Student: How does a binder grip a site where greasy side chains lie among charged and polar ones? That is the problem on this largely helical surface of FlgN, a protein from Eubacteriales.

The target sequence: MNEFQEAIQKMILLFRDLTAIESKMLEAAREKRIGLLENYMTKEQAFIMQLKALEREKDKAQTEAGYQKMSFREILEVLSEEKRGRFLPLFRELSREVQMFQETHEDLTMIVTVNLRQINKRLDGTEGYISRRV

The starting nanobody: QVQLQESGGGLVQAGGSLRLSCAASRSISGLSSMNWYRQPPGMQRELVATIRSDGSTNYADSVKGRFTISRDRARNTVYLQMNSLKPEDTGVYYCNAVRRALYGGDAFNYWGQGTQVTVSS

The predicted pose of the binder on its target:
Amino acid sequence: MNEFQEAIQKMILLFRDLTAIESKMLEAAREKRIGLLENYMTKEQAFIMQLKALEREKDKAQTEAGYQKMSFREILEVLSEEKRGRFLPLFRELSREVQMFQETHEDLTMIVTVNLRQINKRLDGTEGYISRRV
Amino acid sequence: QVQLQESGGGLVQAGGSLRLSCAASRSISGLSSMNWYRQPPGMQRELVATIRSDGSTNYADSVKGRFTISRDRARNTVYLQMNSLKPEDTGVYYCNAVRRALYGGDAFNYWGQGTQVTVSS
Repeated sequence: MNEFQEAIQKMILLFRDLTAIESKMLEAAREKRIGLLENYMTKEQAFIMQLKALEREKDKAQTEAGYQKMSFREILEVLSEEKRGRFLPLFRELSREVQMFQETHEDLTMIVTVNLRQINKRLDGTEGYISRRV
Repeated sequence: QVQLQESGGGLVQAGGSLRLSCAASRSISGLSSMNWYRQPPGMQRELVATIRSDGSTNYADSVKGRFTISRDRARNTVYLQMNSLKPEDTGVYYCNAVRRALYGGDAFNYWGQGTQVTVSS
């Protein structure tokens, strides 16, 4: 249970980092600062590797807590009132941070696709990974 | 946030046609679906048409063969072509966008303000 809570907290922070780096990439793309954009893309690769590892950590901790293959809503329905008070805000925060990242990533993909053909080829690798998560 | 703005509503005679537009403030490419709902006078809002990310569509039985949902990804716009309109098609039409949540979370819904469609006999 503590490991599951910790994994969710780590995911919240990681998605904030992902959104922050992609916001910088978006600004660099709008200003057509290609070298800066490519530097941020390299830094993002490290965050993507962390995300893959953290997703496995979360899945393992979720299973060990007895919530294998359960949605957040399903988990909340079986939690004690005390645990529900702890997890509801964490699940909401994670969902919000993921949504913010998805919106930023879509904006970035759009501007790169339309305006920055060379960079689009490199971005396809990240887009492929994110798309497969859905 | 995705903001949605409908347009194209109005007054039309039975048997006529209208084309509704829903313009999104951000890219629609990452959305799992975009939908048209309608709220007839004094009734609950009901789903009319869906277009999913893969391009597949679905329609309420009451509008099949008469209504067509489509999208223009470059303009971040979804359309509802409404043909052979009937008085029972009268209502406020709402654009809705859905983003699938990851990691077991709830889906996110975005709604427009609605556009009035009135079909007179």

Tutor: It has to cover nonpolar surface while leaving polar groups a partner or access to water. Every structure and outcome here reflects a model's prediction, not a laboratory measurement. Numbering runs sequentially along each chain, without an antibody scheme.

The binder's CDR3 loop makes most of the starting contacts. Its Y103 lies against target M11, F15 and V98 and hydrogen-bonds to E55, while its L102 touches target V98 and V134. Salt bridges join binder D106 to target R73, and R26 in CDR1 to target D107. Each trial makes swaps in the best binder so far, the parent.

Student: Trial 1 makes S29K and G30L in CDR1, with A101Y in CDR3. What happens?

Tutor: It comes out far behind in the prediction. The original small residues have little contact, with G30 just grazing target E106. The variant has no reliable placement, so contacts cannot tell us which larger side chain is responsible.

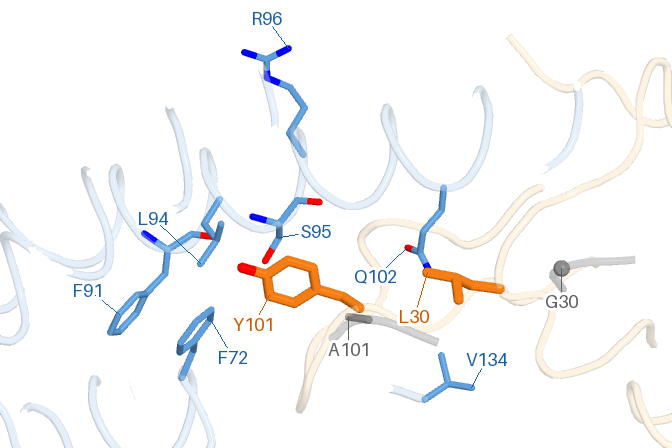
A101Y and G30L laid onto the parent's pose, with old side chains gray, new ones orange, and target residues including F72, S95 and Q102 blue. Dashes in these pictures mark polar contacts in a single prediction; the text follows the consensus of the predictions, so the two can differ.

Student: And trial 2, pairing A101Y with L102E?

Tutor: The pair is predicted to impair binding greatly. Binder L102 offers a nonpolar surface to target V98 and V134, and glutamate puts a charge there. That may be costly, though the model settles on no pose that could separate the two swaps.

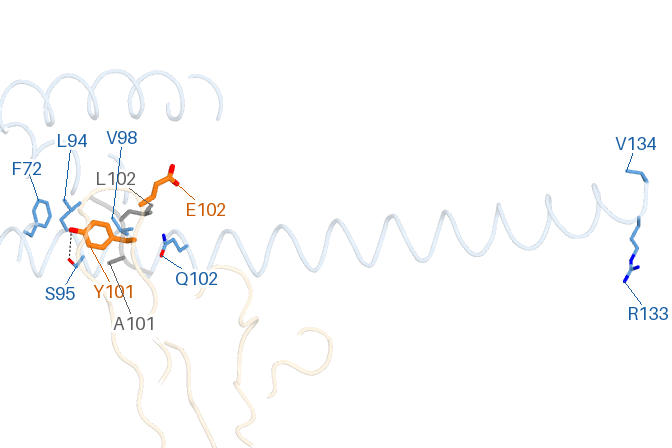
L102E and A101Y, with target V98, Q102, R133 and V134.

Student: What about R100P and D106L, both in CDR3, in trial 3?

Tutor: That variant is far less likely to bind, by the model. In the parent, R100 hydrogen-bonds to the backbone of target V134, and D106 pairs with target R73. Leucine cannot form a salt bridge, and proline restricts the backbone. Either could matter, but the new contacts are uncertain.

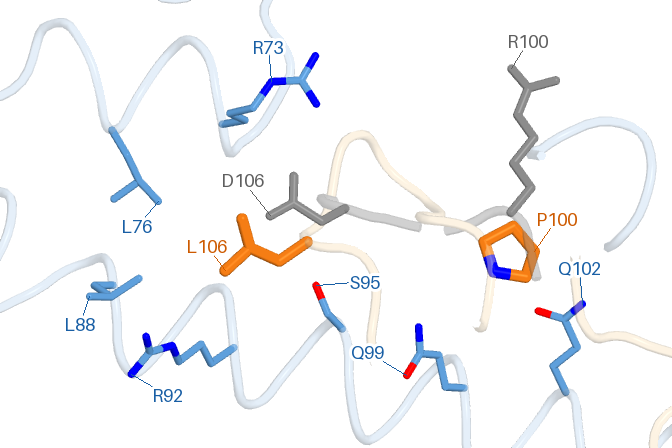
D106L and R100P, with target R73, L76, Q99 and Q102.

Student: Trial 4 combines L102Q with Y110E. How does it fare?

Tutor: It falls well behind in the prediction, with no dependable pose. Glutamine makes the binder's contact with the target valines polar. At the end of CDR3, Y110 hydrogen-bonds to target Q99 and E103, and a glutamate there might repel E103 instead.

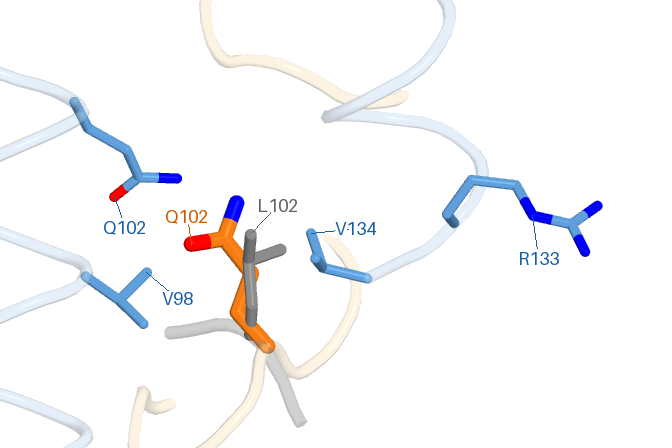
L102Q, with target V98, Q102, R133 and V134.

Student: What do R99Q and Y103F do in trial 5?

Tutor: They are predicted to impair binding. Binder R99, which rests on target Q102, loses its charge, and Y103 loses the hydroxyl that bonds to target E55. Without a trustworthy pose, neither loss can be singled out.

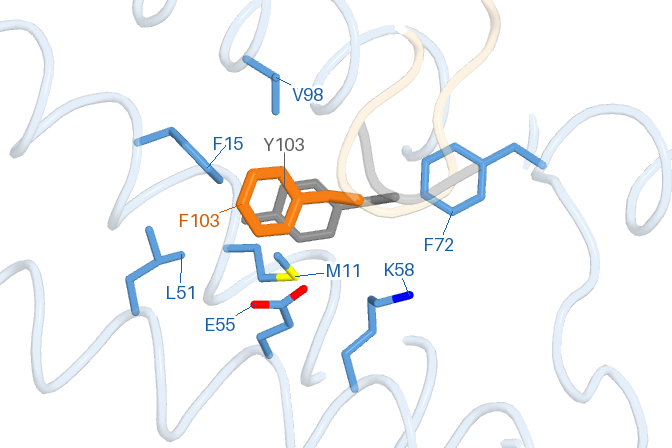
Y103F, with target M11, F15, E55 and V98.

Student: Trial 6 brings S29V and G104Y. The result?

Tutor: It comes out behind the parent in the prediction. Binder S29 has no regular partner, but G104 shares a backbone hydrogen bond with target F72. A bulky ring may hinder that close approach, although the variant's position is unresolved.

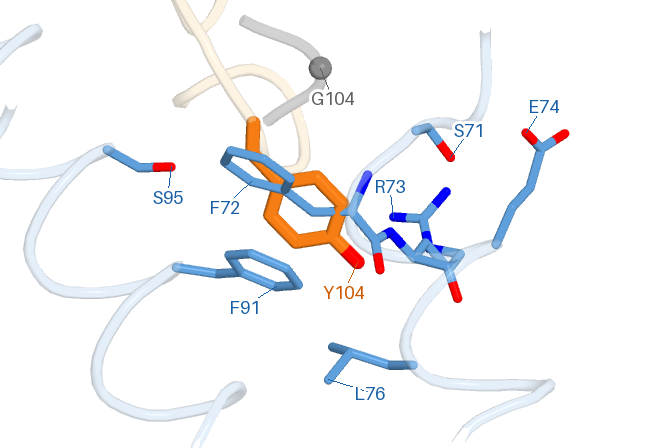
G104Y laid onto the parent's pose, with target S71, F72 and R73.

Student: Suppose two glutamates go in, L102E and G104E, as in trial 7?

Tutor: Binding becomes less likely, by the model, and no clear pose emerges. One charge replaces a hydrophobic contact, and the other replaces the glycine beside target F72. Stripping water from carboxylates is expensive, which may contribute.

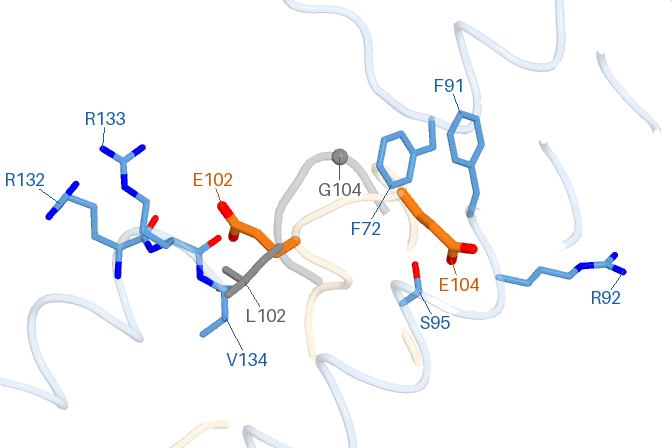
L102E and G104E, with target F72, R132, R133 and V134.

Student: Trial 8 takes A101Y and L102E and adds G105V. Where does that land?

Tutor: About level with the parent in the prediction, so the parent stays. The binder shifts its pose. Its Y101 now meets target Q99 and Q102 and hydrogen-bonds to E103, while its E102 lies against target R133 and bonds to the backbone of V134. Where G105 only brushes the surface, V105 contacts target F72, R73, L76 and F91.

Meanwhile, binder Y103 trades target F15 and E55 for F72 and L94, and binder R100 approaches the like charge of target R73. Only G105V separates this from trial 2, so valine makes up a large deficit in this setting.

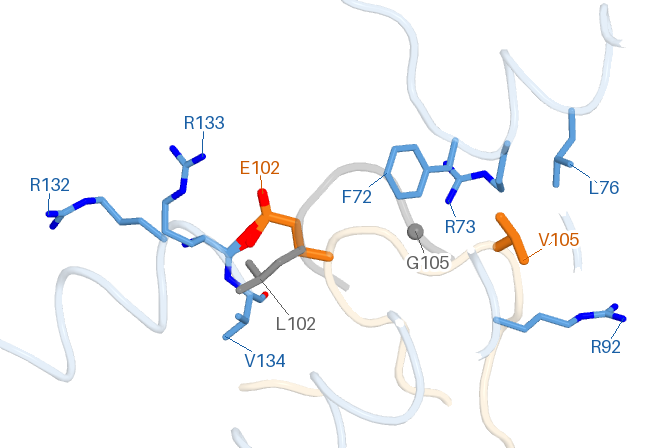
L102E and G105V, with target F72, R73, L76, R133 and V134.

Student: How about G30L, A101Y and G105V in trial 9?

Tutor: Together they are predicted to impair binding severely. All three enlarge residues that have little or no target contact. Crowding is conceivable, but with no credible pose, the contacts do not explain it.

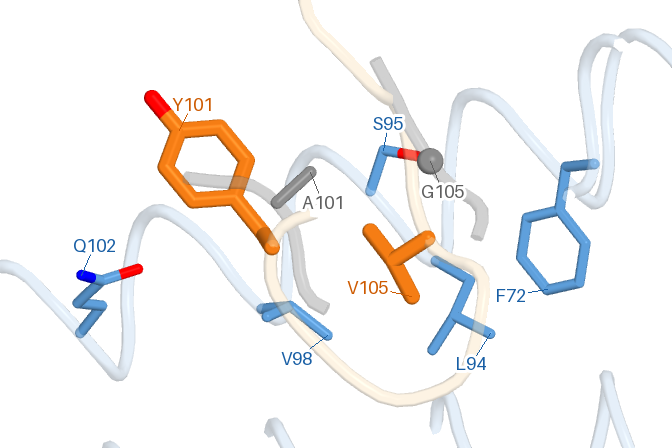
A101Y and G105V, with target F72, L94, V98 and Q102.

Student: Trial 10 has R26K and G105A. What does the model say?

Tutor: It puts this one behind the parent. Binder R26 leans on target E103 and pairs with D107. Lysine keeps the charge but lacks arginine's broad hydrogen-bonding group, which may matter. The pose is uncertain, and alanine's share is unknown.

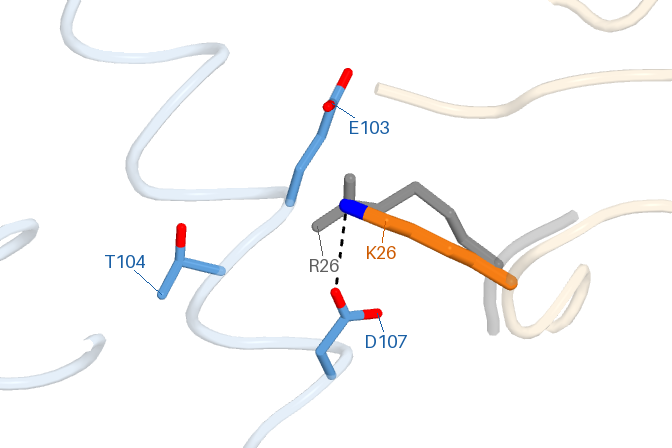
R26K, with target E103, T104 and D107.

Student: And R26G with Y110F in trial 11?

Tutor: This variant is also less likely to bind, by the model. Glycine cannot bridge to target D107, and phenylalanine lacks the hydroxyl for target Q99 and E103. Lost polar links are a plausible cause, with no firm pose to confirm it.

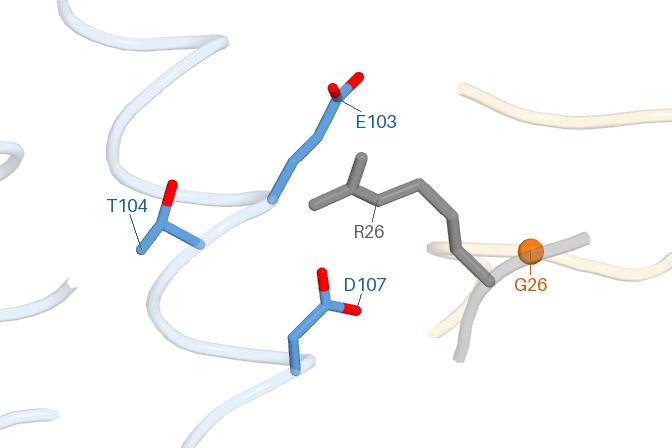
R26G, with target E103, T104 and D107.

Student: Trial 12 uses G30L and G105V. How does it compare?

Tutor: It comes out ahead in the prediction and becomes the parent. Binder L30 rests on target E106, and V105 settles against target L94, S95 and V98, probably filling space that glycine leaves empty. The backbones of binder R100 and L102 gain hydrogen bonds to target Q102. Some contacts go, including binder L102 with target V98 and binder Y103 with target M11.

Trial 9 differs only by A101Y, so that tyrosine is very costly alongside these two swaps.

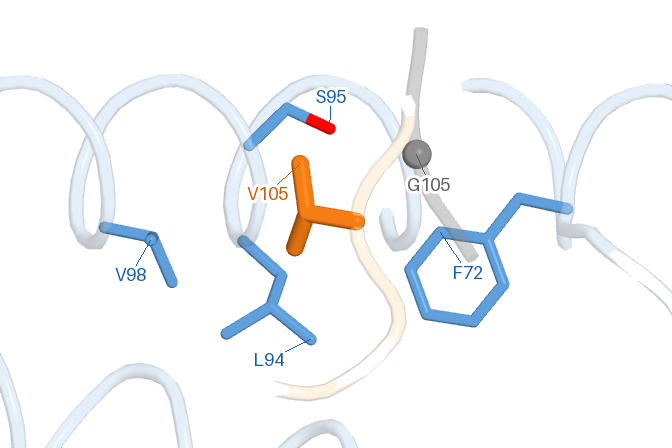
G105V, with target F72, L94, S95 and V98.

Student: From that parent, trial 13 makes R26H, R99K and A101Q. What follows?

Tutor: A large drop in predicted binding, and no reliable pose. In this parent, R26 forms a salt bridge with target D107, R99 forms one with target E106, and A101 skims target Q102. Mostly neutral histidine could weaken the first bridge, and glutamine could crowd the loop, but the effects are entangled.

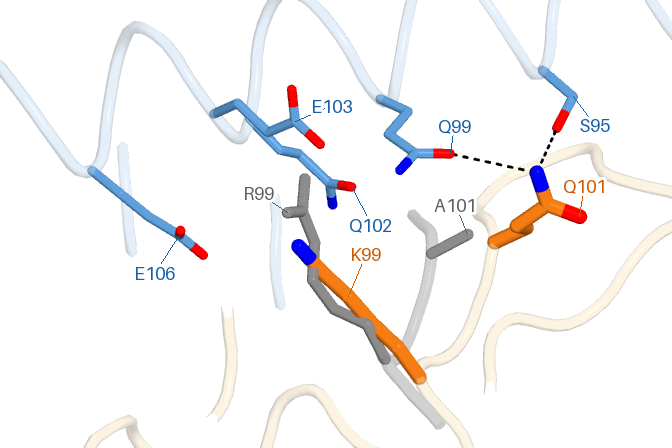
R99K and A101Q, with target Q102, E103 and E106.

Student: What of S29K and A101Y in trial 14?

Tutor: They leave the design far behind in the prediction, with its placement unclear. Binder S29 has no lasting contact to lose, and A101 sits just beside target Q102. Given trials 9 and 12, I suspect tyrosine fits this arrangement poorly. Trial 8 accommodates it, but in a shifted pose.

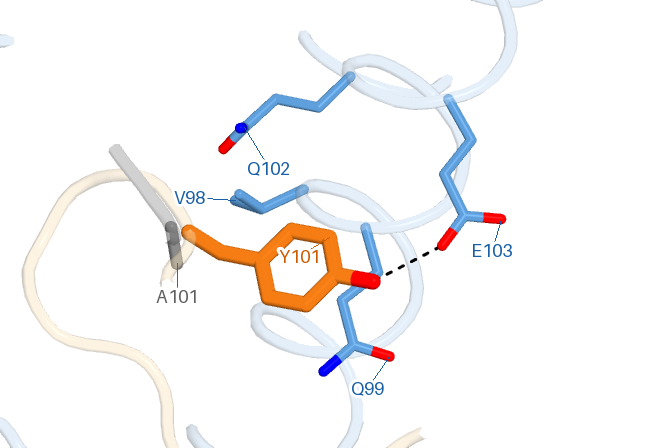
A101Y, with target V98, Q99, Q102 and E103.

Student: Trial 15 changes CDR3 with Y103W, V105A and D106E. How does that go?

Tutor: It is much less likely to bind, by the model. Tryptophan needs more room than Y103 among target F15, L51, E55 and V98. Alanine offers less surface to target L94 and V98, and glutamate lengthens the residue that bonds to the backbone of target R73. Any of these might spoil the fit, and no convincing pose distinguishes them.

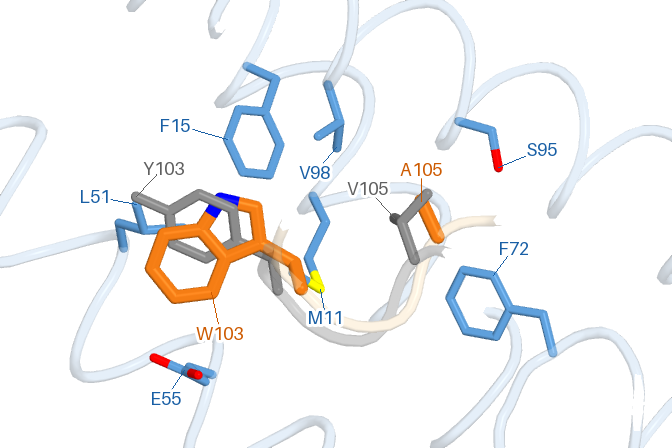
Y103W and V105A, with target F15, L51, E55 and V98.

Student: And trial 16, with R99K, Y103I and G104N?

Tutor: These are predicted to improve binding, and all three carry forward. Binder K99 keeps the salt bridge to target E106 while giving up contact with Q102. Binder I103 touches target M11, F15 and E55, leaving L51 and V98. Where G104 only grazes target K58 and F72, N104 hydrogen-bonds to the backbone of target M70.

Binder L102 also gains target F15 and F101. Perhaps the smaller isoleucine lets both hydrophobic side chains nestle in, though no swap can take the credit alone.

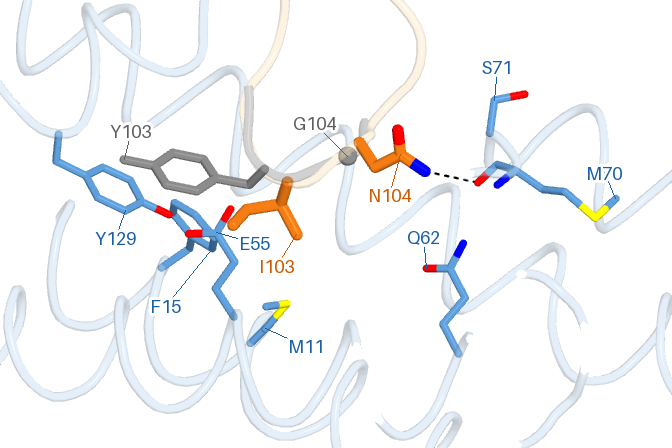
Y103I and G104N, with target M11, F15, E55 and M70.

Student: Trial 17 makes L30V and R100K. What is the outcome?

Tutor: It moves ahead in the prediction, and both swaps stay. Binder V30 still touches target E106. Binder K100 keeps its backbone bond to target Q102 but loses arginine's contact with V134, while binder D106 gains packing against target R73. These modest changes do not clearly explain the gain.

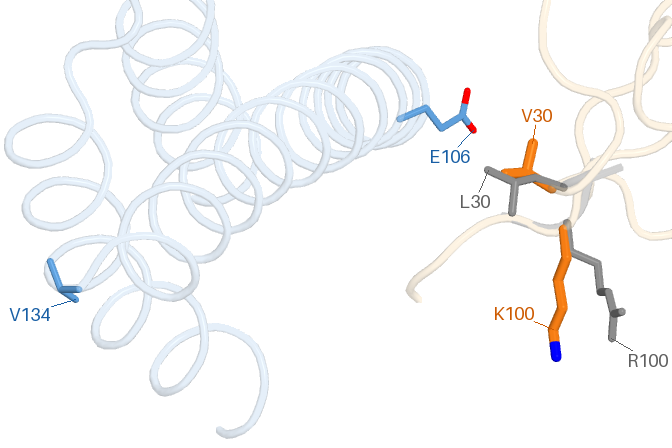
R100K and L30V, with target E106 and V134.

Student: Which design is best overall?

Tutor: The one from trial 17, which is far ahead of the start in the prediction and has a confidently modelled interface. It carries G30V, R99K, R100K, Y103I, G104N and G105V.

Its sequence: QVQLQESGGGLVQAGGSLRLSCAASRSISVLSSMNWYRQPPGMQRELVATIRSDGSTNYADSVKGRFTISRDRARNTVYLQMNSLKPEDTGVYYCNAVKKALINVDAFNYWGQGTQVTVSS

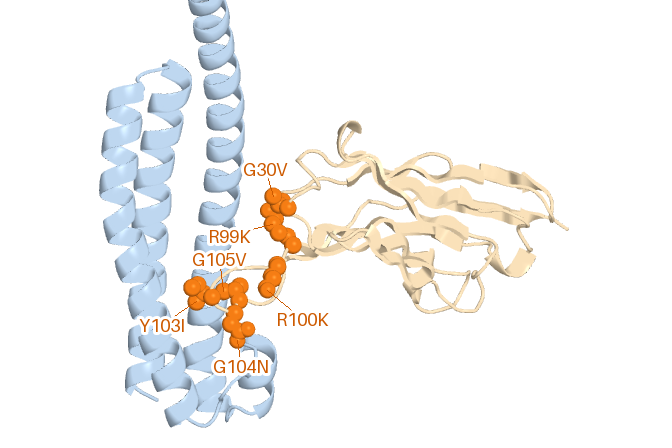
The whole final complex, with the target pale blue, the binder pale orange and side chains that differ from the start as orange spheres.

Student: So what does this target want from a binder?

Tutor: The predictions favor an aliphatic core in CDR3: L102 against target F15 and F101, I103 against target M11 and F15, and V105 against target F72, L94 and V98. Binder F108 extends the cover over target V98 and Q99.

Around that core, they favor positive side chains at binder positions 26 and 99, facing the target's acidic E106 and D107 patch, with a modest hydrophobic residue at 30. Hydrogen bonds complete the fit: binder N104 and D106 reach the target backbone at M70 and R73, binder Y110 reaches target Q99, and the CDR3 backbone engages target Q102.

They argue against tyrosine at binder 101 in this pose. More tentatively, since the swaps come in groups, they disfavor replacing R26, D106 or Y110, or making L102 polar unless the pose shifts to give it new partners.